The target was the DUF773 domain-containing protein from Leptospira interrogans.

Target sequence: MSLFLFETFSDNFQSKHNEVTSGKWFGLTSLNLEGKPFAAFFEGSLVLKLGAEKIAEIISRYPGAKLFDPSGNNKAMKDWLQIPAEFEQDWLNLAEDALVFAEKSLSAVAVPAKKKAAPKKAAKKKAPAKKKSPAKKKAAKKNLPLKKLK

Starting binder: NEEEDELEEELEEYLIMMDAFLQRVKKTKDLEEALEILEEMRQMFEQLIRLIKKKGNPSNAVITAYYRSLMLALFREAEKIVEKMIEEEERKKQ

Here is the predicted structure of the unmutated complex.
Amino acid sequence: MSLFLFETFSDNFQSKHNEVTSGKWFGLTSLNLEGKPFAAFFEGSLVLKLGAEKIAEIISRYPGAKLFDPSGNNKAMKDWLQIPAEFEQDWLNLAEDALVFAEKSLSAVAVPAKKKAAPKKAAKKKAPAKKKSPAKKKAAKKNLPLKKLK
Amino acid sequence: NEEEDELEEELEEYLIMMDAFLQRVKKTKDLEEALEILEEMRQMFEQLIRLIKKKGNPSNAVITAYYRSLMLALFREAEKIVEKMIEEEERKKQ
């Protein structure tokens, strides 16, 4: 159910924003702007990068929303808000705010002057989002990773 | 500056997610699941290394080294847990 809600949301949002692509963020399905994630699906919820200021403005409107704390041990990401699926009717509007935040972050790094949103032309249809299937023959995963990390 | 602040935020996101995966390793009783999580943690570490190679420079070297060492420590802790789980599984087969 909630994964289907996310997929429906994602398709709708991307249909309105050809500059947005689907991707992965730490194994989570994500929406990206210029390769940077600003939305992701986590345990039935939408997770959005909105920035601390915007989060402070809106969090009281969404009972049950919280800073994204993937461990559950009070180690939350200060700029990311986790929003339950019961507010899925607001996901599109909230994702617009996250996209605005993502655009500001790109402008601050690439150019000192603020840039307007300059979407790429060409209606970009949804990427062919094949579900990742481990249909490949299993690798020998029984052993610990033997490669030393530096 | 804003570029270094953005890099540090990105590094912090990696650390938070790596810690979240470590907590899953601590909670699971399923060795196959633990091995899958450990592989994801290894890939996260490699992604962090690539990020540091792309955006690292002498001015941010202390910060990138700090985050790299923390990420490695979390991965090594998960490795130890999984090694113990393997030893326990081998004892049960006897």
């Amino acid at each position: 159910m909630s994964l289907f809600l996310f997929e429906t949301f994602s398709d709708n949002f991307q249909s309105k924003h050809n500059e947005v692509t689907s991707g992965k963020w730490f194994g989570l399905t994500s929406l990206n702007l210029e390769g940077k994630p600003f939305a992701a699906f986590f345990e039935g919820s939408l997770v959005l990068k909105l920035g601390a200021e915007k989060i402070a403005e809106i969090i009281s409107r969404y009972p049950g929303a919280k800073l994204f704390d993937p461990s559950g041990n009070n180690k939350a990401m200060k700029d990311w808000l986790q929003i339950p699926a019961e507010f899925e009717q607001d996901w599109l509007n909230l994702a617009e705010d996250a996209l605005v935040f993502a655009e500001k972050s790109l402008s601050a790094v690439a150019v000192p002057a603020k840039k307007k949103a300059a979407p790429k032309k060409a209606a970009k249809k949804k990427a062919p989002a094949k579900k990742k299937s481990p249909a490949k023959k299993k690798a020998a995963k029984k052993n610990l990773p033997l490669k030393k990390l530096k | 500056n804003e570029e270094e602040d953005e890099l540090e935020e990105e590094l912090e996101e990696y650390l938070i997610m790596m810690d979240a995966f470590l907590q899953r390793v601590k909670k699971t009783k399923d060795l196959e699941e633990a091995l899958e999580i450990l592989e994801e943690m290894r890939q996260m570490f490699e992604q962090l290394i690539r990020l540091i190679k792309k955006k690292g420079n002498p001015s941010n070297a202390v910060i990138t080294a700090y985050y790299r060492s923390l990420m490695l420590a979390l991965f090594r802790e998960a490795e130890k847990i999984v090694e113990k789980m393997i030893e326990e599984e081998e004892r049960k087969k006897q």

All structures and binding effects described here were predicted by computation, not measured.

## Round 1: L35I

Binding with L35I was predicted to hold at about the starting level. Neither leucine nor its isomer isoleucine made a stable target contact from this helix 2 position, although the pose shifted. The starting design remained the reference.

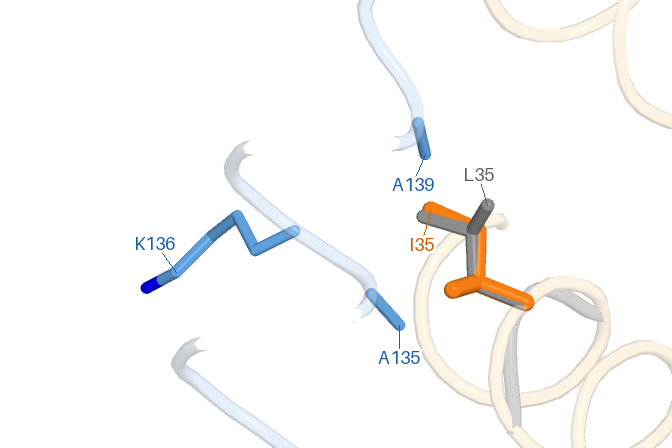
L35I with target A135, K136 and A139, showing the old side chain in gray (overlaid on the new pose), the new one in orange and target residues in blue. Each close-up shows one of several predicted models, with close polar atoms joined by dashes; only those that persist from model to model count as bonds in the text.

## Round 2: F21Y, L35I, K84E, I86V

The F21Y, L35I, K84E and I86V edits together seemed to help predicted binding. In helix 1, F21 had only grazed target F26, whereas Y21, with its added hydroxyl, hydrogen-bonded to that residue's backbone. Binder I35 and V86 (helix 3) gained glancing contacts with the target's lysine-rich tail, while position 84 stayed unengaged. The hydrogen bond was a plausible but unisolated cause. This variant became the reference.

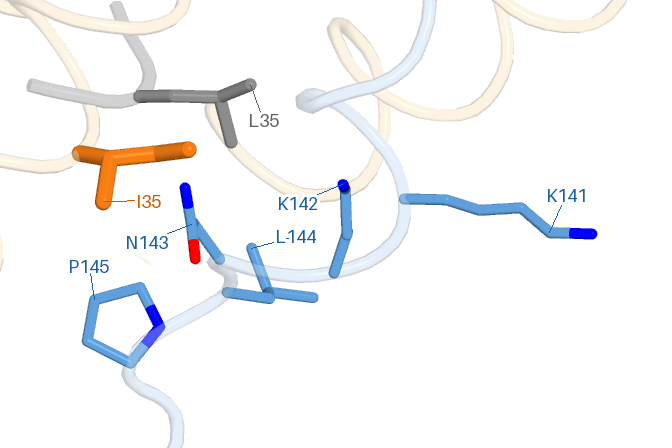
L35I with target residues K141 to P145.

## Round 3: E10A, Y21E, D30N, L72A

Following E10A, Y21E, D30N and L72A, the binder was predicted to bind far more weakly. Y21E removed the hydrogen bond to target F26, and E10A a faint contact with target K36. L72A, in helix 3, ended hydrophobic packing against target L149, which also parted from binder F45 and F75. Loop position 30 had no stable contact in either form. Several losses could have contributed, and the reference was kept.

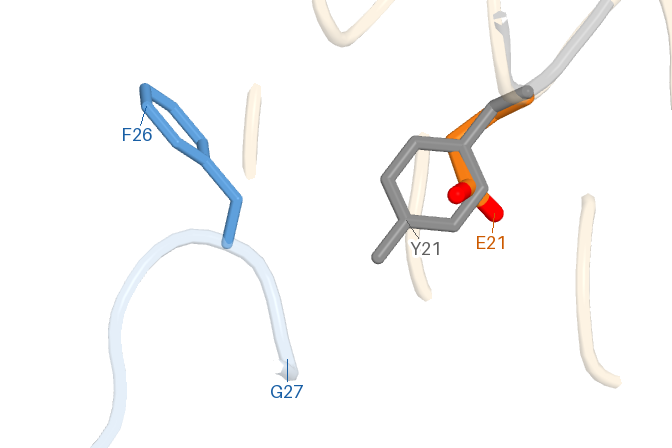
Y21E with target F26 and G27.

## Round 4: E10G, L38Y

Predicted binding with E10G and L38Y worsened. In helix 2, the larger Y38 rested against target L144, where L38 had met P145, and binder F45 and F75 lost target L149. G10 gave up the light contact with target K36 and may also have loosened helix 1, since glycine favors helices poorly. Neither edit was retained.

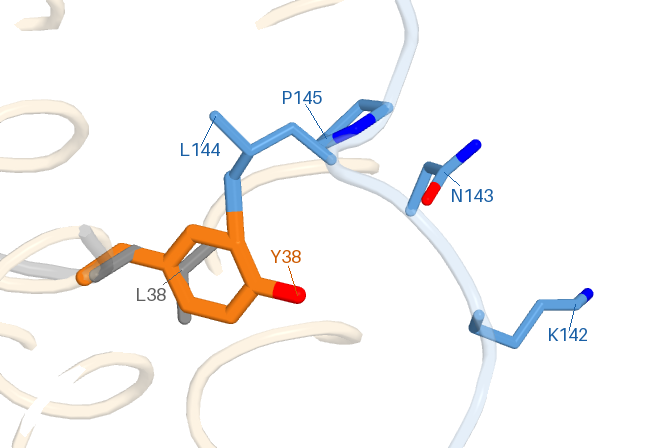
L38Y with target residues K142 to P145.

## Round 5: Y21F, Q23L

The Y21F and Q23L pair seemed to hurt modelled binding. Lacking the hydroxyl, F21 lost the backbone hydrogen bond and only brushed target F26. Further along helix 1, L23 packed against target S71, where Q23 had skimmed S71 and N73. The missing bond was the likelier cause, and the reference stood.

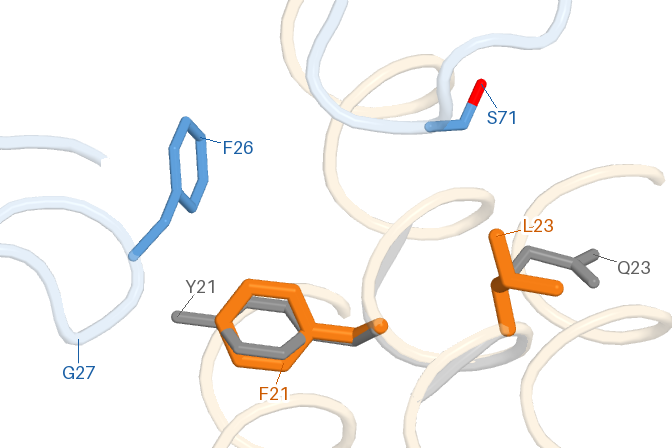
Y21F and Q23L with target F26, G27 and S71.

## Round 6: Q23L, F45Y

Following Q23L and F45Y, the binder was expected to bind more strongly. L23 again settled against target S71. In helix 2, Y45 lost the contact F45 had made with target L149, and binder M17 left target M77. Because Q23L appeared in both this gain and the preceding loss, that loss more probably came from Y21F, though neither edit here could be credited alone. Both entered the reference.

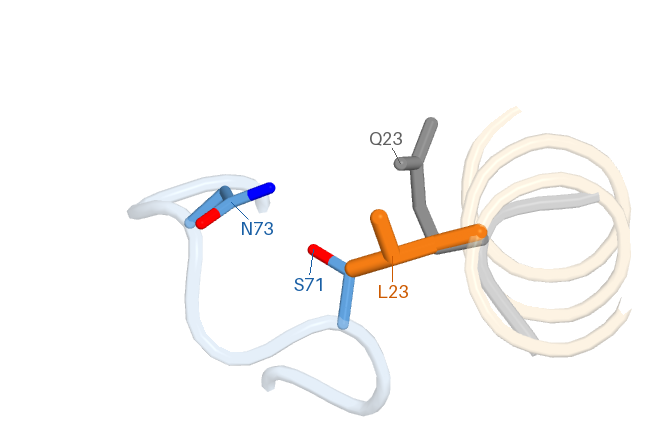
Q23L with target S71 and N73.

## Round 7: K26L, E40D

Computed binding with K26L and E40D worsened. In helix 2, E40 had lain against target G27 and hydrogen-bonded to its backbone. Aspartate, one methylene shorter, did neither, probably for lack of reach. Binder position 26 made no lasting contact before or after, and binder M17 regained target M77. The edits were discarded.

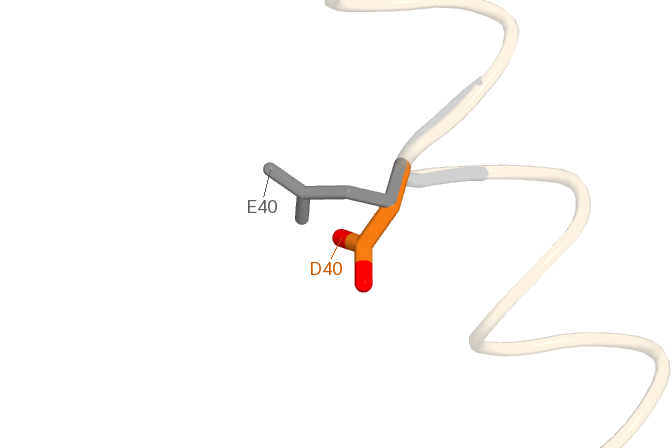
E40D, with no target residue near enough to be drawn.

## Round 8: E10R, M17T

The E10R and M17T edits seemed to hurt predicted binding severely, and the binder could no longer be placed reliably. M17 had packed against target F26 and P70, a nonpolar surface that the short, polar threonine would probably cover poorly. E10R also put a positive charge where glutamate had grazed target K36. Either could have been responsible, and neither was kept.

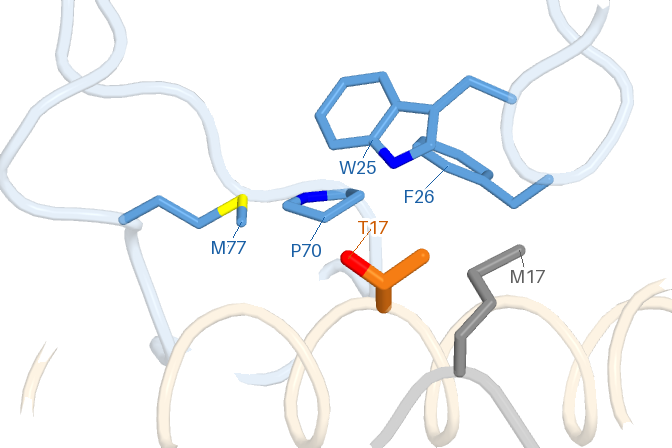
M17T with target W25, F26, P70 and M77.

## Round 9: E9T

Following E9T, the binder was predicted to bind more strongly. In helix 1, E9 had formed a salt bridge with target K78 but also sat near the negatively charged target D79. Neutral threonine kept the packing against K78 with neither charge interaction, suggesting that the repulsion had cost more than the salt bridge supplied. This variant became the reference.

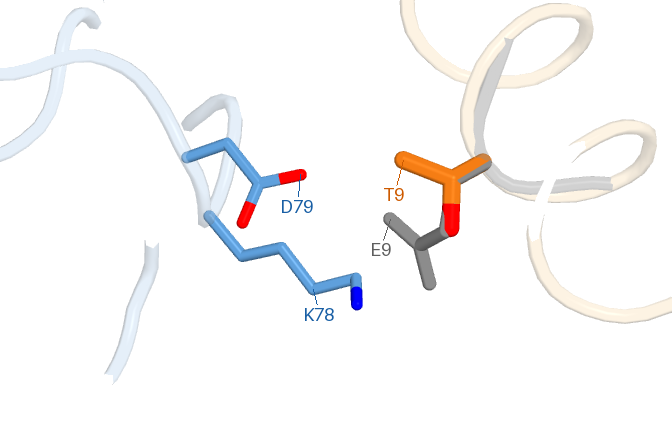
E9T with target K78 and D79.

## Round 10: D5E, R42Q

Modelled binding with D5E and R42Q held roughly level. Neither position 5 in helix 1 nor position 42 in helix 2 engaged the target consistently, before or after editing. The reference was unchanged.

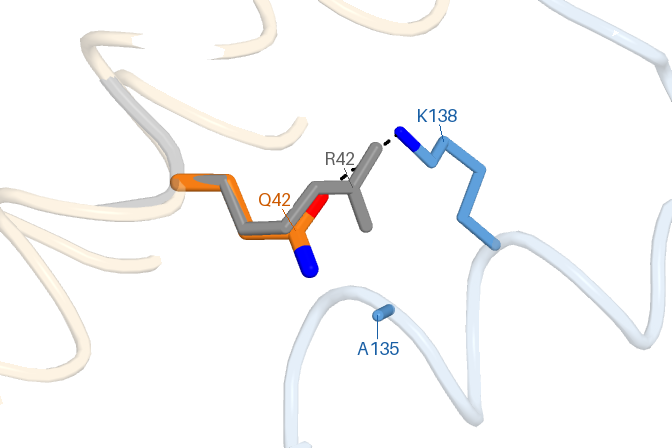
R42Q with target A135 and K138.

## Round 11: R42Q

The R42Q edit alone seemed to do little to predicted binding. In a shifted pose, Q42 gained packing against target P145 and L149, while binder E32, I35 and L38 met target K137, A140 and P145, respectively. All these target residues lay in the lysine-rich tail, which is probably flexible and may offer little stable grip. The edit was not adopted.

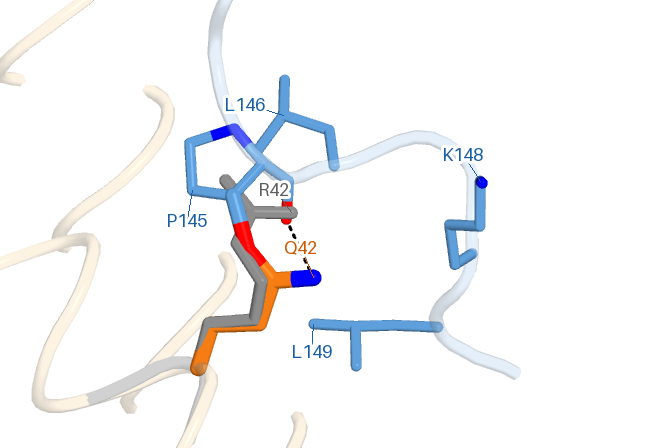
R42Q with target P145, L146, K148 and L149.

## Round 12: E40I, R42Q

Following E40I and R42Q, the binder was computed to bind more strongly. I40 stayed against target G27, although E40's backbone hydrogen bond there and its contact with target F26 disappeared. Q42 had no stable contact, and its neutral result alone pointed to E40I as the source of the gain. An uncharged side chain that still reached G27 may have been cheaper to bury than a carboxylate. Both edits joined the reference.

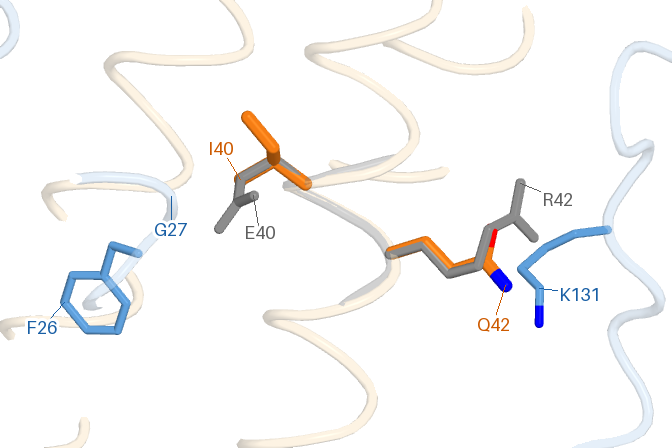
E40I and R42Q with target F26, G27 and K131.

## Round 13: E13M

Binding with E13M was predicted to worsen. Methionine preserved this helix 1 position's packing against target F26 and M77 but lost the hydrogen bond to target W80. That bond appeared to matter more than relief from the like charge of target D79, or a new salt bridge between binder E12 and target K75. The reference kept E13.

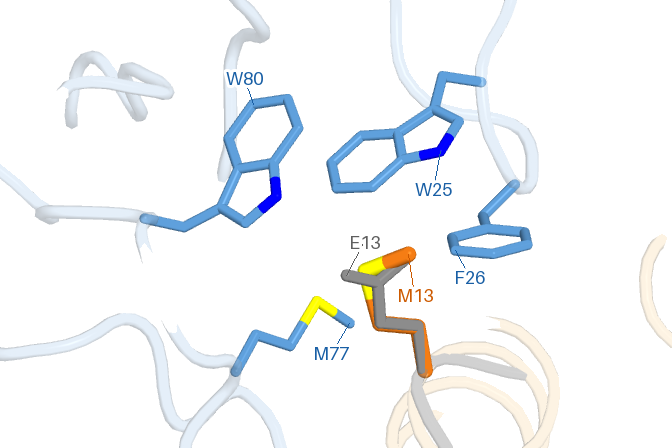
E13M with target W25, F26, M77 and W80.

## Round 14: I16V, D19L, L23M, E36P

The I16V, D19L, L23M and E36P edits seemed to hurt computed binding. The smaller V16 still met target P70, K75 and M77, and L19 turned a faint contact with target K75 into packing against S71 and K75. However, M23 left target S71 and only brushed N73, while binder T9 lost target K78 and binder M17 lost target F68. Binder position 36 remained unengaged, but proline could have distorted helix 2. The causes could not be separated, and no edit was retained.

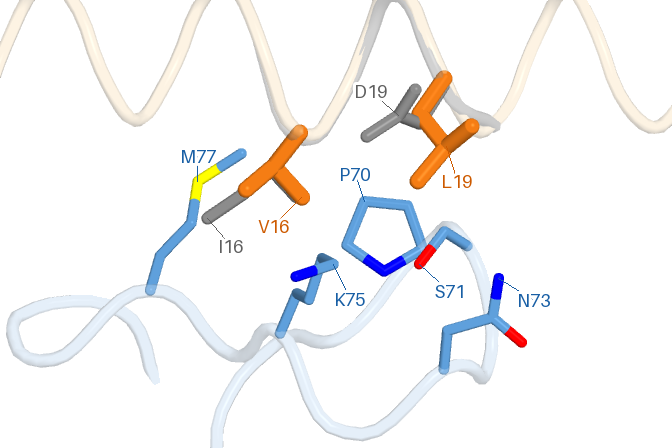
I16V and D19L with target P70, S71, N73, K75 and M77.

## Round 15: E13F, I40W, Q42A, E79Q

Following E13F, I40W, Q42A and E79Q, the binder was predicted to bind far more weakly, with no dependable pose from which to read contacts. Phenylalanine could not have replaced E13's hydrogen bond to target W80, and tryptophan may have been too bulky for I40's place against target G27. Binder positions 42 and 79 had lacked stable contacts in the reference, which was kept.

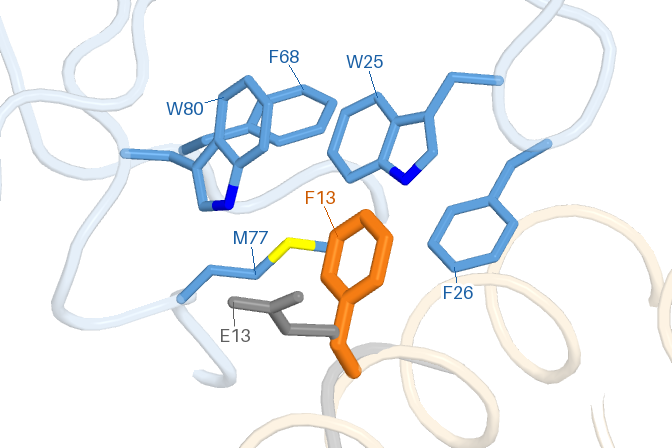
E13F, overlaid on the earlier pose, with target W25, F26, F68, M77 and W80.

## Round 16: M17Y, M44E, P58Y, E79Q

Predicted binding with M17Y, M44E, P58Y and E79Q worsened sharply. Y17 retained methionine's contacts with target F26, L28, F68 and P70 and added M77. In helix 2, E44 stayed against target F26 and gained a hydrogen bond to its backbone. Q79, in helix 3, bonded to the backbone of target P145, and loop position 58 remained unengaged. These gains did not explain the decline, though burying a charge beside F26 or crowding position 17 might have contributed. The edits were discarded.

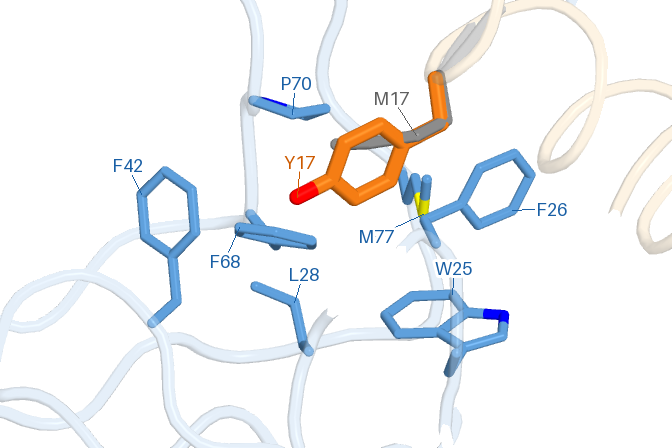
M17Y with target W25, F26, L28, F42, F68, P70 and M77.

## The final design

The round 12 variant was the best overall, with a confidently modelled interface and far better predicted binding than the start. It carried E9T, F21Y, Q23L, L35I, E40I, R42Q, F45Y, K84E and I86V.

Final binder: NEEEDELETELEEYLIMMDAYLLRVKKTKDLEEAIEILEIMQQMYEQLIRLIKKKGNPSNAVITAYYRSLMLALFREAEKIVEEMVEEEERKKQ

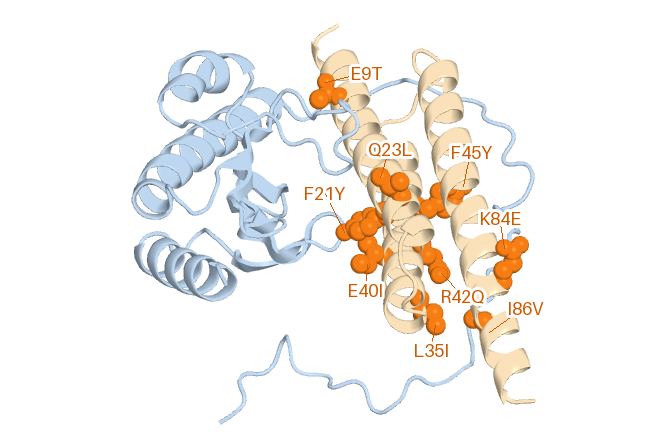
The final complex, with the target in pale blue, the binder in pale orange and side chains that differ from the start as orange spheres.

## What the predictions favored

The predictions favored an interface carried by helix 1, with support from helix 2. Binder Y14, M17 and M44 packed against target F26, with M17 also reaching target L28, F68 and P70. Binder I16, A20 and L23 together covered target P70, S71, K75 and M77. Largely nonpolar side chains suited these positions, although Y14 and A20 were never varied and the others changed only in combination.

Polar groups were favored where they had a specific partner: glutamate at binder position 13 for target W80, and probably tyrosine at 21 for the target F26 backbone. Neutral threonine was preferred to glutamate at 9, near target D79, and isoleucine was preferred at 40, against target G27.

Additional contacts with the target's tail brought no consistent predicted benefit. The predictions argued against losing the hydrogen bonds from positions 13 and 21 and, less certainly because the edits came in groups, against replacing binder E10, M17 or M44, placing aspartate or tryptophan at 40, or introducing proline into helix 2.